Designing a minibinder against an RNA methyltransferase

The target is an RNA methyltransferase from Phycisphaerales.

Target sequence: MPTHDQIAELIRTHVKRRRGVFEKNMFGGTAFMVNGNMFCGTVKDKLVVRLGNEGAAEALREPHTSKMTFTGKAIRSMVYVDARKVRAPGLRKWIDRGLSFARTLPAK

Starting binder sequence: SEVERELEELMEEVARTGDAKGVIEKYISEVGEIAGDYAVPLPMLWEDYKEMVRKGEMTEENVRRLLRKLVILKHIIESQ

This is the structural model for those sequences.
């Protein structure tokens, strides 16, 4: 089973030389940023991917994704991807989808 | 530190009101309103809170630990 550290390392290795990428550690999670905009991260044993509201809605129709909710409210722009069921090649594709979305945003 | 000062104020409110659940829920909601890109840890922290309530583990130590994480997250958000 992939751990938080293993998922974070997979992301880190995959995006290591991408321009403008840096990471921030947050309690219980790690966020990866491009030009100041978060594009993916890890929380426990899950990959988090930022896809925007429309992209996230489409992603939730795909296998092994789930909604992110908070105090009963949906975080509509992001989805969880189950790293126990989606293996590294699939996780890398999800990471690239998040990166592609975040690059459409104004730099911060 | 500013984090410890704010944490102490929250713990004093918990002690004064006797309402740790209310203090936590109000504060986590406030952090959620400003989180933006830093929202990633909030669903996990909310689930941790719910688990703590379910198990009856709302000890001073556990409440303080959770609130500290929220205060630190708020500080990170506001530093952007």
């Amino acid at each position: 089973m992939p751990t938080h550290d293993q998922i974070a390392e997979l992301i880190r290795t995959h995006v290591k030389r991408r321009r403008g990428v840096f990471e921030k550690n947050m309690f219980g999670g790690t966020a990866f940023m491009v030009n100041g905009n978060m594009f993916c991260g890890t929380v426990k044993d899950k990959l988090v991917v930022r896809l925007g509201n429309e992209g996230a809605a489409e992603a939730l129709r795909e296998p092994h994704t789930s909604k992110m909710t908070f105090t009963g409210k949906a975080i509509r722009s992001m989805v969880y991807v189950d790293a126990r069921k989606v293996r590294a090649p699939g996780l890398r594709k999800w990471i690239d989808r998040g990166l592609s979305f975040a690059r459409t945003l104004p730099a911060k | 530190s500013e984090v410890e000062r704010e944490l102490e104020e929250l713990m004093e409110e918990v002690a004064r009101t006797g309402d740790a659940k209310g203090v936590i829920e109000k504060y986590i909601s406030e952090v959620g309103e400003i989180a933006g890109d830093y929202a990633v840890p909030l669903p996990m922290l909310w689930e941790d809170y719910k688990e703590m309530v379910r198990k009856g583990e709302m000890t001073e130590e556990n409440v303080r630990r959770l609130l500290r994480k929220l205060v630190i997250l708020k500080h990170i958000i506001e530093s952007q």

Every structure and every effect on binding described here comes from computation, with no experiment behind it.

1. We compare each design with the best so far, called the reference, which for now is the starting binder. We begin with K69M, in the binder's fourth helix, where the lysine lies against target F27. Predicted binding is reduced. The variant cannot be placed reliably on the target, so we have no contacts to explain why.

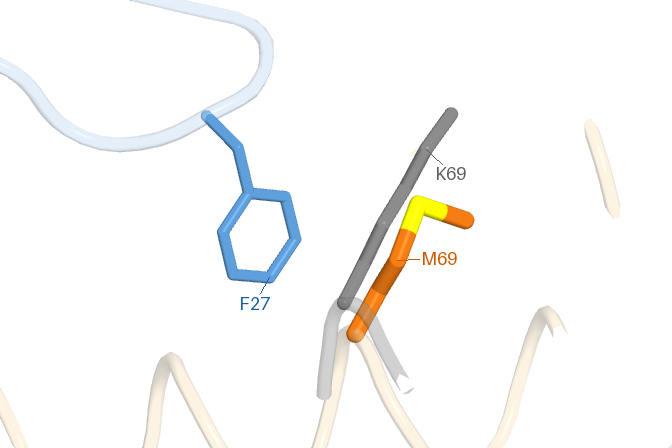
K69M beside target F27, with the old side chain in gray, the new one in orange and the target in blue. Throughout, dashed lines are the polar contacts of just the one model drawn; the description keeps to bonds found in a majority of the models.

2. L42D replaces a leucine in the binder's third helix that rests on target F70. This design ranks lower, and its position on the target is uncertain. A carboxylate is probably a poor partner for an aromatic face.

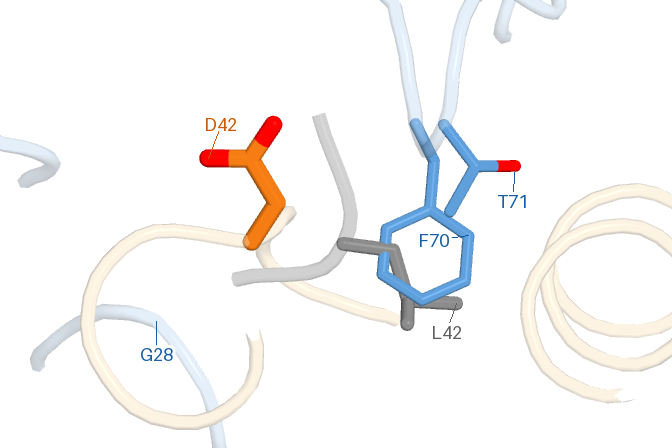
L42D with target G28, F70 and T71.

3. Next door, P41F replaces a proline that touches target M26. Predicted binding is greatly improved, and this becomes the reference. The phenylalanine keeps M26 and spreads over target K24, G29, T30 and A31. Glycine and alanine leave this strand surface open, and a broad ring likely fills space that proline left empty.

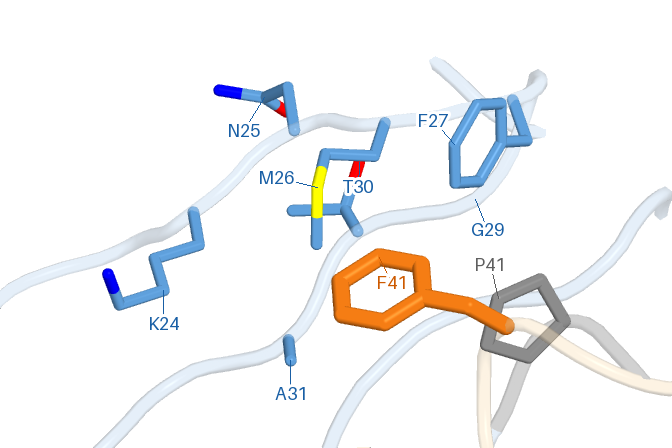
P41F with target K24, M26, G29, T30 and A31.

4. E33D shortens a glutamate in the binder's second helix that only grazes target K73. Predicted binding is essentially unchanged, so we keep the glutamate. The aspartate does form a salt bridge with K73, which suggests that pairing with this loop lysine is worth little.

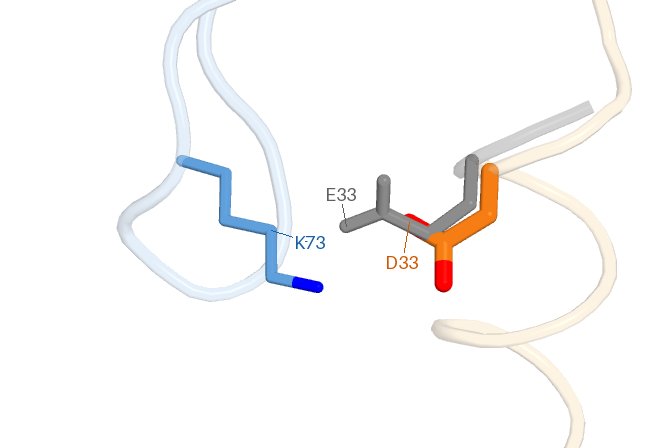
E33D beside target K73.

5. D37E lengthens a binder loop residue that forms salt bridges with target R50 and K108, hydrogen-bonds to the M38 backbone and touches M33, N37 and M38. The replacement is expected to hurt. Glutamate keeps the polar links but leaves target M33 and N37, while binder F41 loses target K24 and T30. Maintaining those links with a longer side chain may shift the neighboring binder residues.

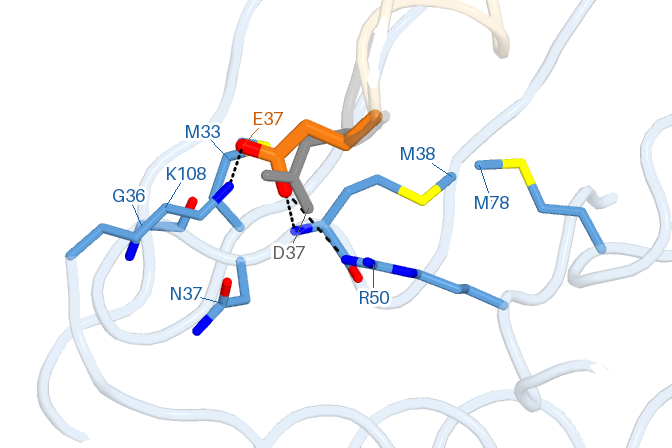
D37E with target M33, N37, M38, R50 and K108.

6. Back in the third helix, M44D replaces a methionine lying against target G28, V43 and K44. Predicted binding is much weaker, and no dependable bound arrangement emerges. Even with a target lysine nearby, a charge here may be too costly to strip of water.

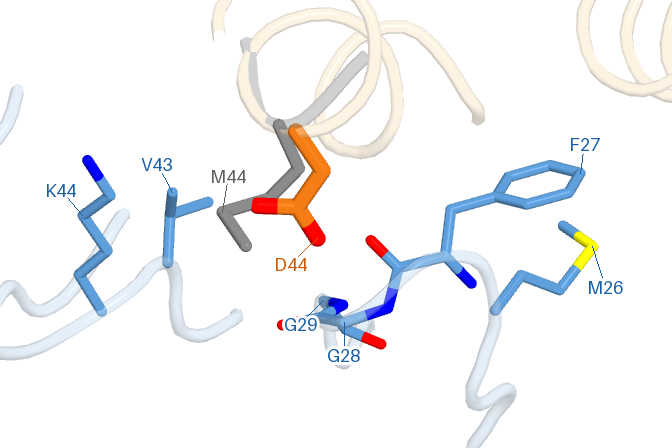
M44D laid onto the earlier design's pose, with target F27, G28, V43 and K44.

7. M44N replaces that same methionine, beside target G28, V43 and K44, with an amide. This design ranks higher and becomes the reference, carrying P41F with it. The asparagine hydrogen-bonds to the backbone of target F27 and G28. It is about the size of aspartate, but it is neutral and can donate hydrogen bonds, which plausibly suits this loop.

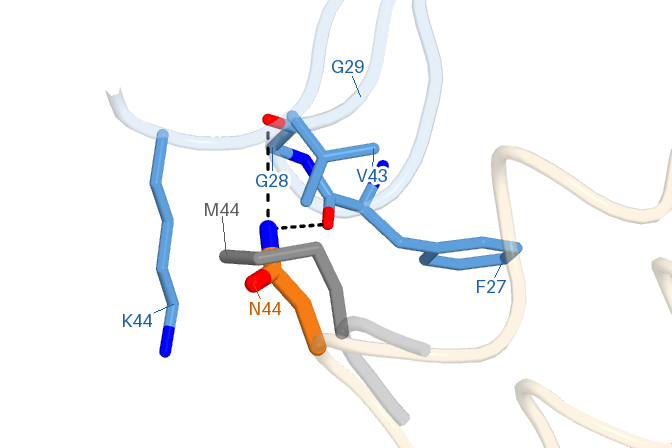
M44N with target F27, G28, G29, V43 and K44.

8. F41P restores the original proline in place of the ring covering target K24 to M26 and G29 to A31. Predicted binding is sharply reduced. Proline reaches only M26, so the ring's coverage appears to remain important with binder N44 in place.

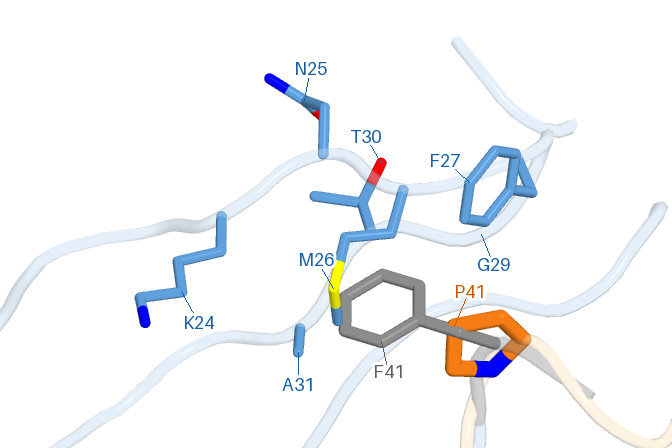
F41P with target K24 to F27 and G29 to A31.

9. L45F enlarges a third-helix leucine that sits against target F27. The design ranks lower. Phenylalanine still meets F27, but contacts shift elsewhere: binder A39 loses target M78, and binder V40 trades target A31 for M38. The extra bulk may nudge the helix out of its seat.

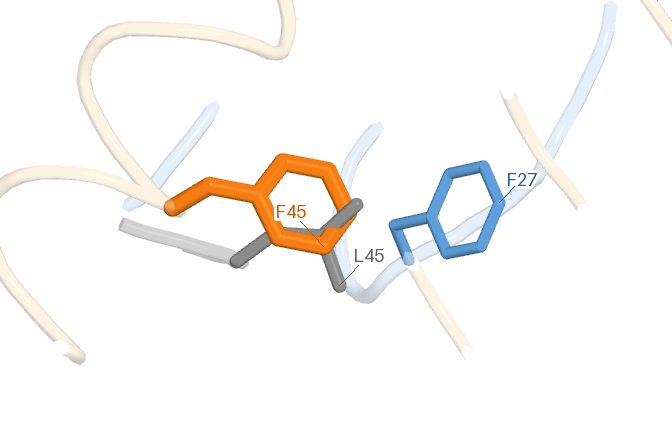
L45F beside target F27.

10. With K69L we return to the binder lysine lying against target F27. Predicted binding is weaker. Leucine keeps that contact, although binder A39 and V40 lose target M78 and V43, respectively. Since methionine also ranks lower here, the lysine's charge may matter, but no contact shows how.

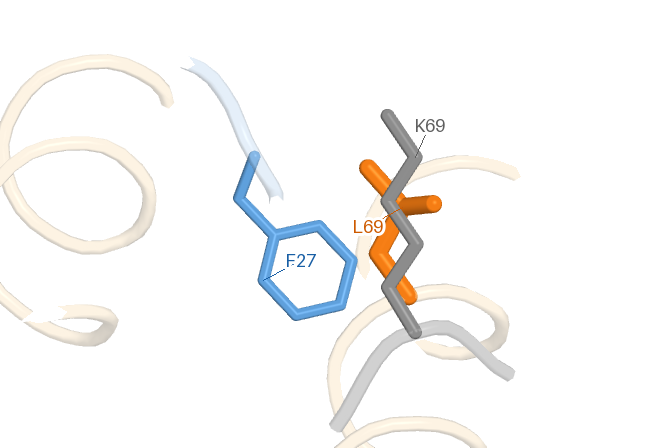
K69L beside target F27.

11. N44R replaces the asparagine bonded to the backbone of target F27 and G28. This is expected to hurt. Arginine gives up those hydrogen bonds and lies against target K44, another positive side chain. Both the lost bonds and the like charges could contribute.

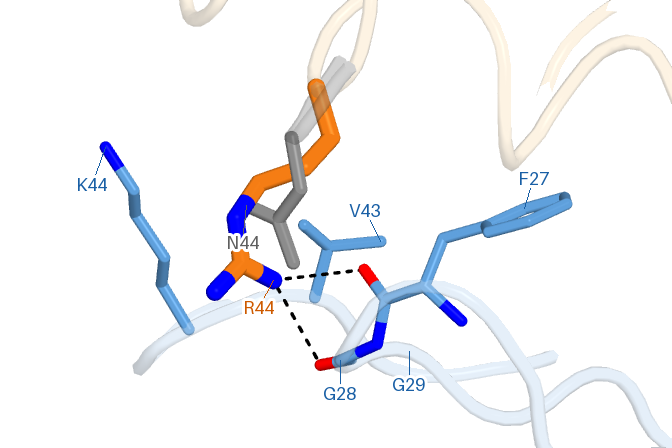
N44R with target F27, G28 and K44.

12. F41I puts a branched aliphatic side chain where the ring spans target K24 to M26 and G29 to A31. The design ranks far lower. Isoleucine touches just target M26 and F27. Being hydrophobic seems insufficient here without the reach and flat shape of the ring.

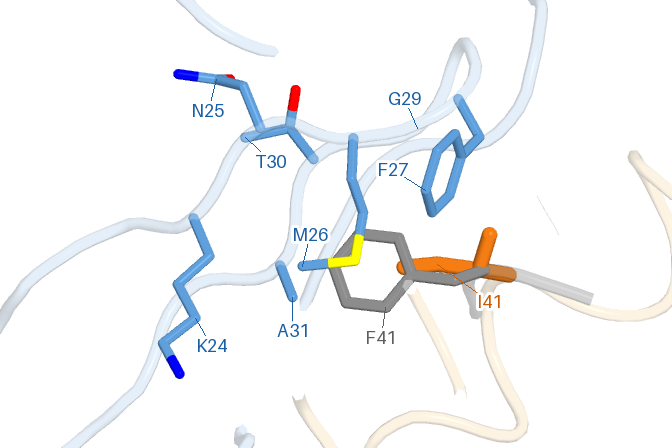
F41I with target K24 to F27 and G29 to A31.

13. F41V/W46V replaces two binder aromatics, the phenylalanine on those same strands and a tryptophan resting on target F70 and T71. Predicted binding is greatly reduced. Binder V41 reaches only target M26 and G29, and binder V46 scarcely meets F70 and T71. Lost packing is the likely cause, though we cannot divide the effect between the replacements.

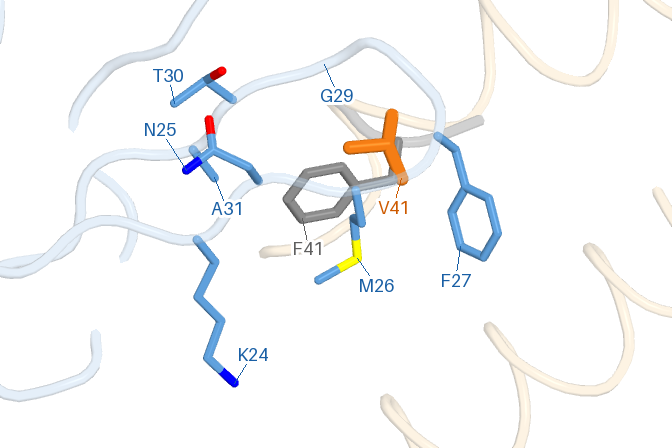
F41V with target K24 to F27 and G29 to A31.

14. L42F/P43M changes the leucine on target F70 and the adjacent proline on target M68. Predicted binding is much stronger, and both replacements join P41F/M44N in the reference. Binder F42 stays on F70, while binder M43 reaches target V43, M68, F70 and I75. Binder W46 also gains a hydrogen bond to the backbone of target T69. Fuller packing of this hydrophobic patch is a reasonable explanation, and removing a proline may ease the helix, but neither replacement is tested alone.

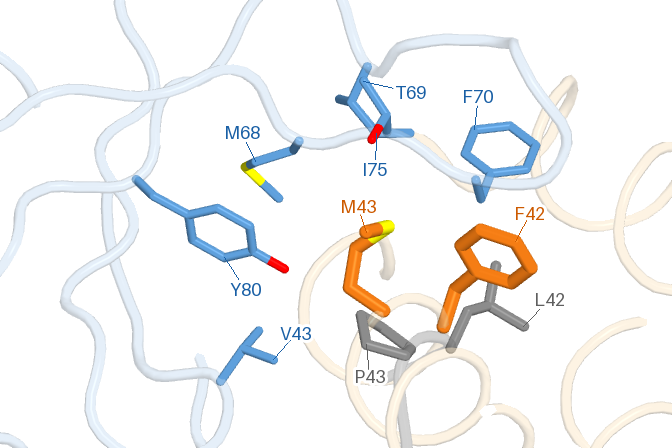
L42F/P43M with target V43, M68, T69, F70 and I75.

15. D37Y replaces the aspartate that pairs with target R50 and K108 and bonds to the M38 backbone. This design ranks lower. Tyrosine leans on target M38 and K108 but makes neither the salt bridges nor the backbone bond. Packing alone apparently cannot substitute for polar contacts at this site.

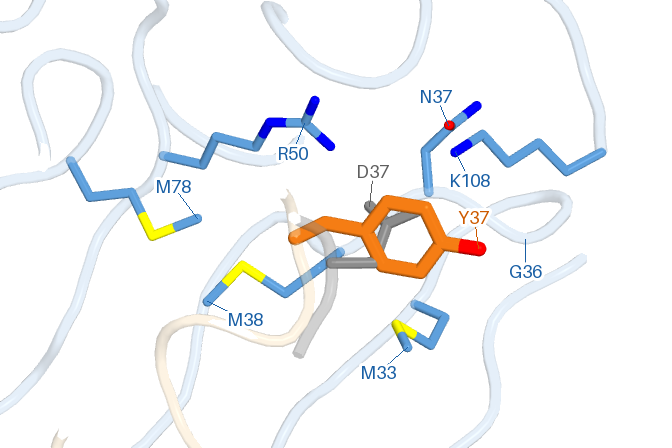
D37Y with target M38, R50 and K108.

16. L73M changes a fourth-helix leucine that touches target F27. The design ranks about level with the reference, and the leucine stays. Methionine meets F27 too, suggesting that either hydrophobic side chain can serve.

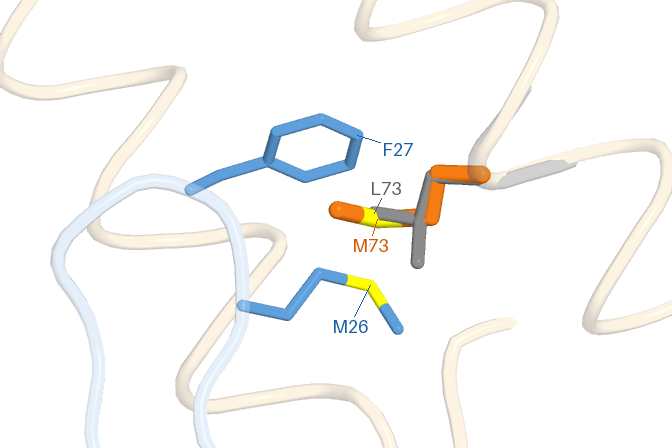
L73M with target M26 and F27.

17. D37Q/N44T changes two polar positions. The aspartate engages target M38, R50 and K108, while the asparagine bonds to the target F27 backbone and touches G28 and G29. Predicted binding is about the same, and neither replacement is kept. Glutamine hydrogen-bonds to target R50 and the backbone of G36 and M38, and threonine rests on target G29. The new hydrogen bonds may make up for the salt bridges, though the two replacements could also be offsetting each other.

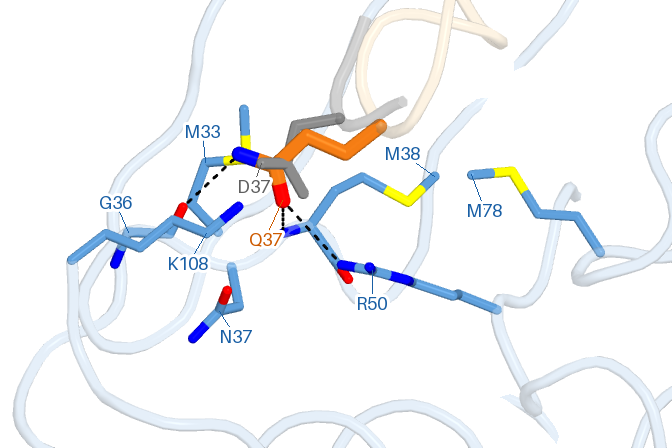
D37Q with target G36, M38, R50 and K108.

18. E33L replaces the glutamate that, in the current reference, lies along target K73 and forms a salt bridge with it. Predicted binding is effectively unchanged, and the reference stands. Leucine still touches K73 without the charge pairing, so, as with E33D, this salt bridge appears to add little.

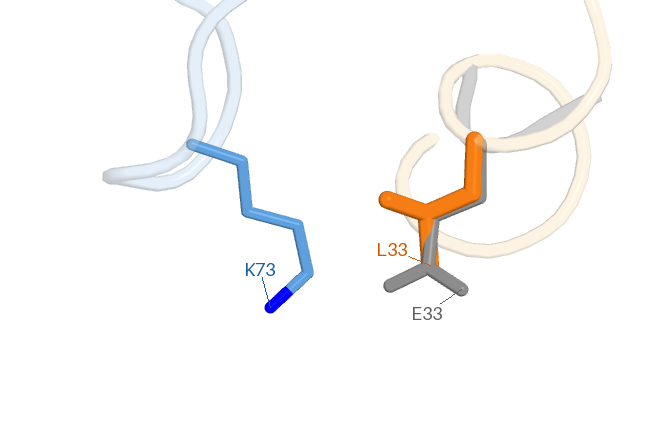
E33L beside target K73.

The best design overall is design 14, carrying P41F/L42F/P43M/M44N. Its predicted binding is much stronger than that of the starting binder, and its interface is modelled with confidence.

Final binder sequence: SEVERELEELMEEVARTGDAKGVIEKYISEVGEIAGDYAVFFMNLWEDYKEMVRKGEMTEENVRRLLRKLVILKHIIESQ

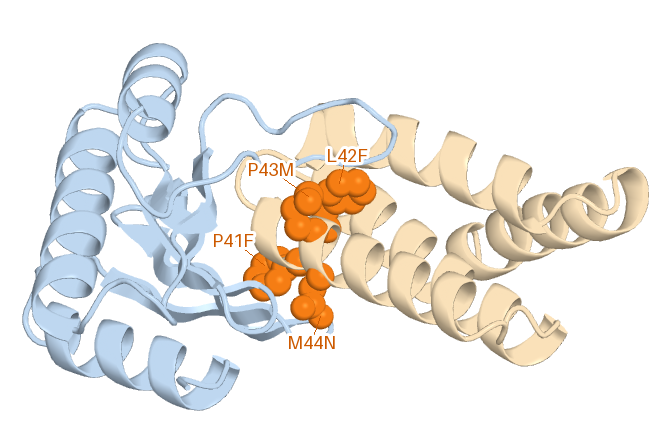
The final complex, with the target in pale blue, the binder in pale orange and the P41F/L42F/P43M/M44N side chains as orange spheres.

So what does this target want from a binder? The predictions put most weight on the start of the binder's third helix. At position 41 they favor phenylalanine, whose ring covers the target strands around M26 and A31. At 42 and 43 they favor large hydrophobic side chains, phenylalanine and methionine as a pair, against the target's F70 and I75 patch, with binder W46 alongside. At 44 they favor a compact, neutral, polar residue, with asparagine bonding to the backbone of the target's F27 loop.

Around that core, the predictions favor aspartate at binder position 37, facing target R50, K108 and the M38 backbone, with glutamine a possible alternative seen only together with N44T. They also favor keeping binder L45 and K69 against target F27, while binder positions 33 and 73 tolerate the replacements tried. The binder choices expected to hurt are proline or a smaller aliphatic residue at 41, aspartate at 42, a charge of either sign at 44, glutamate or tyrosine at 37, phenylalanine at 45, and methionine or leucine at 69.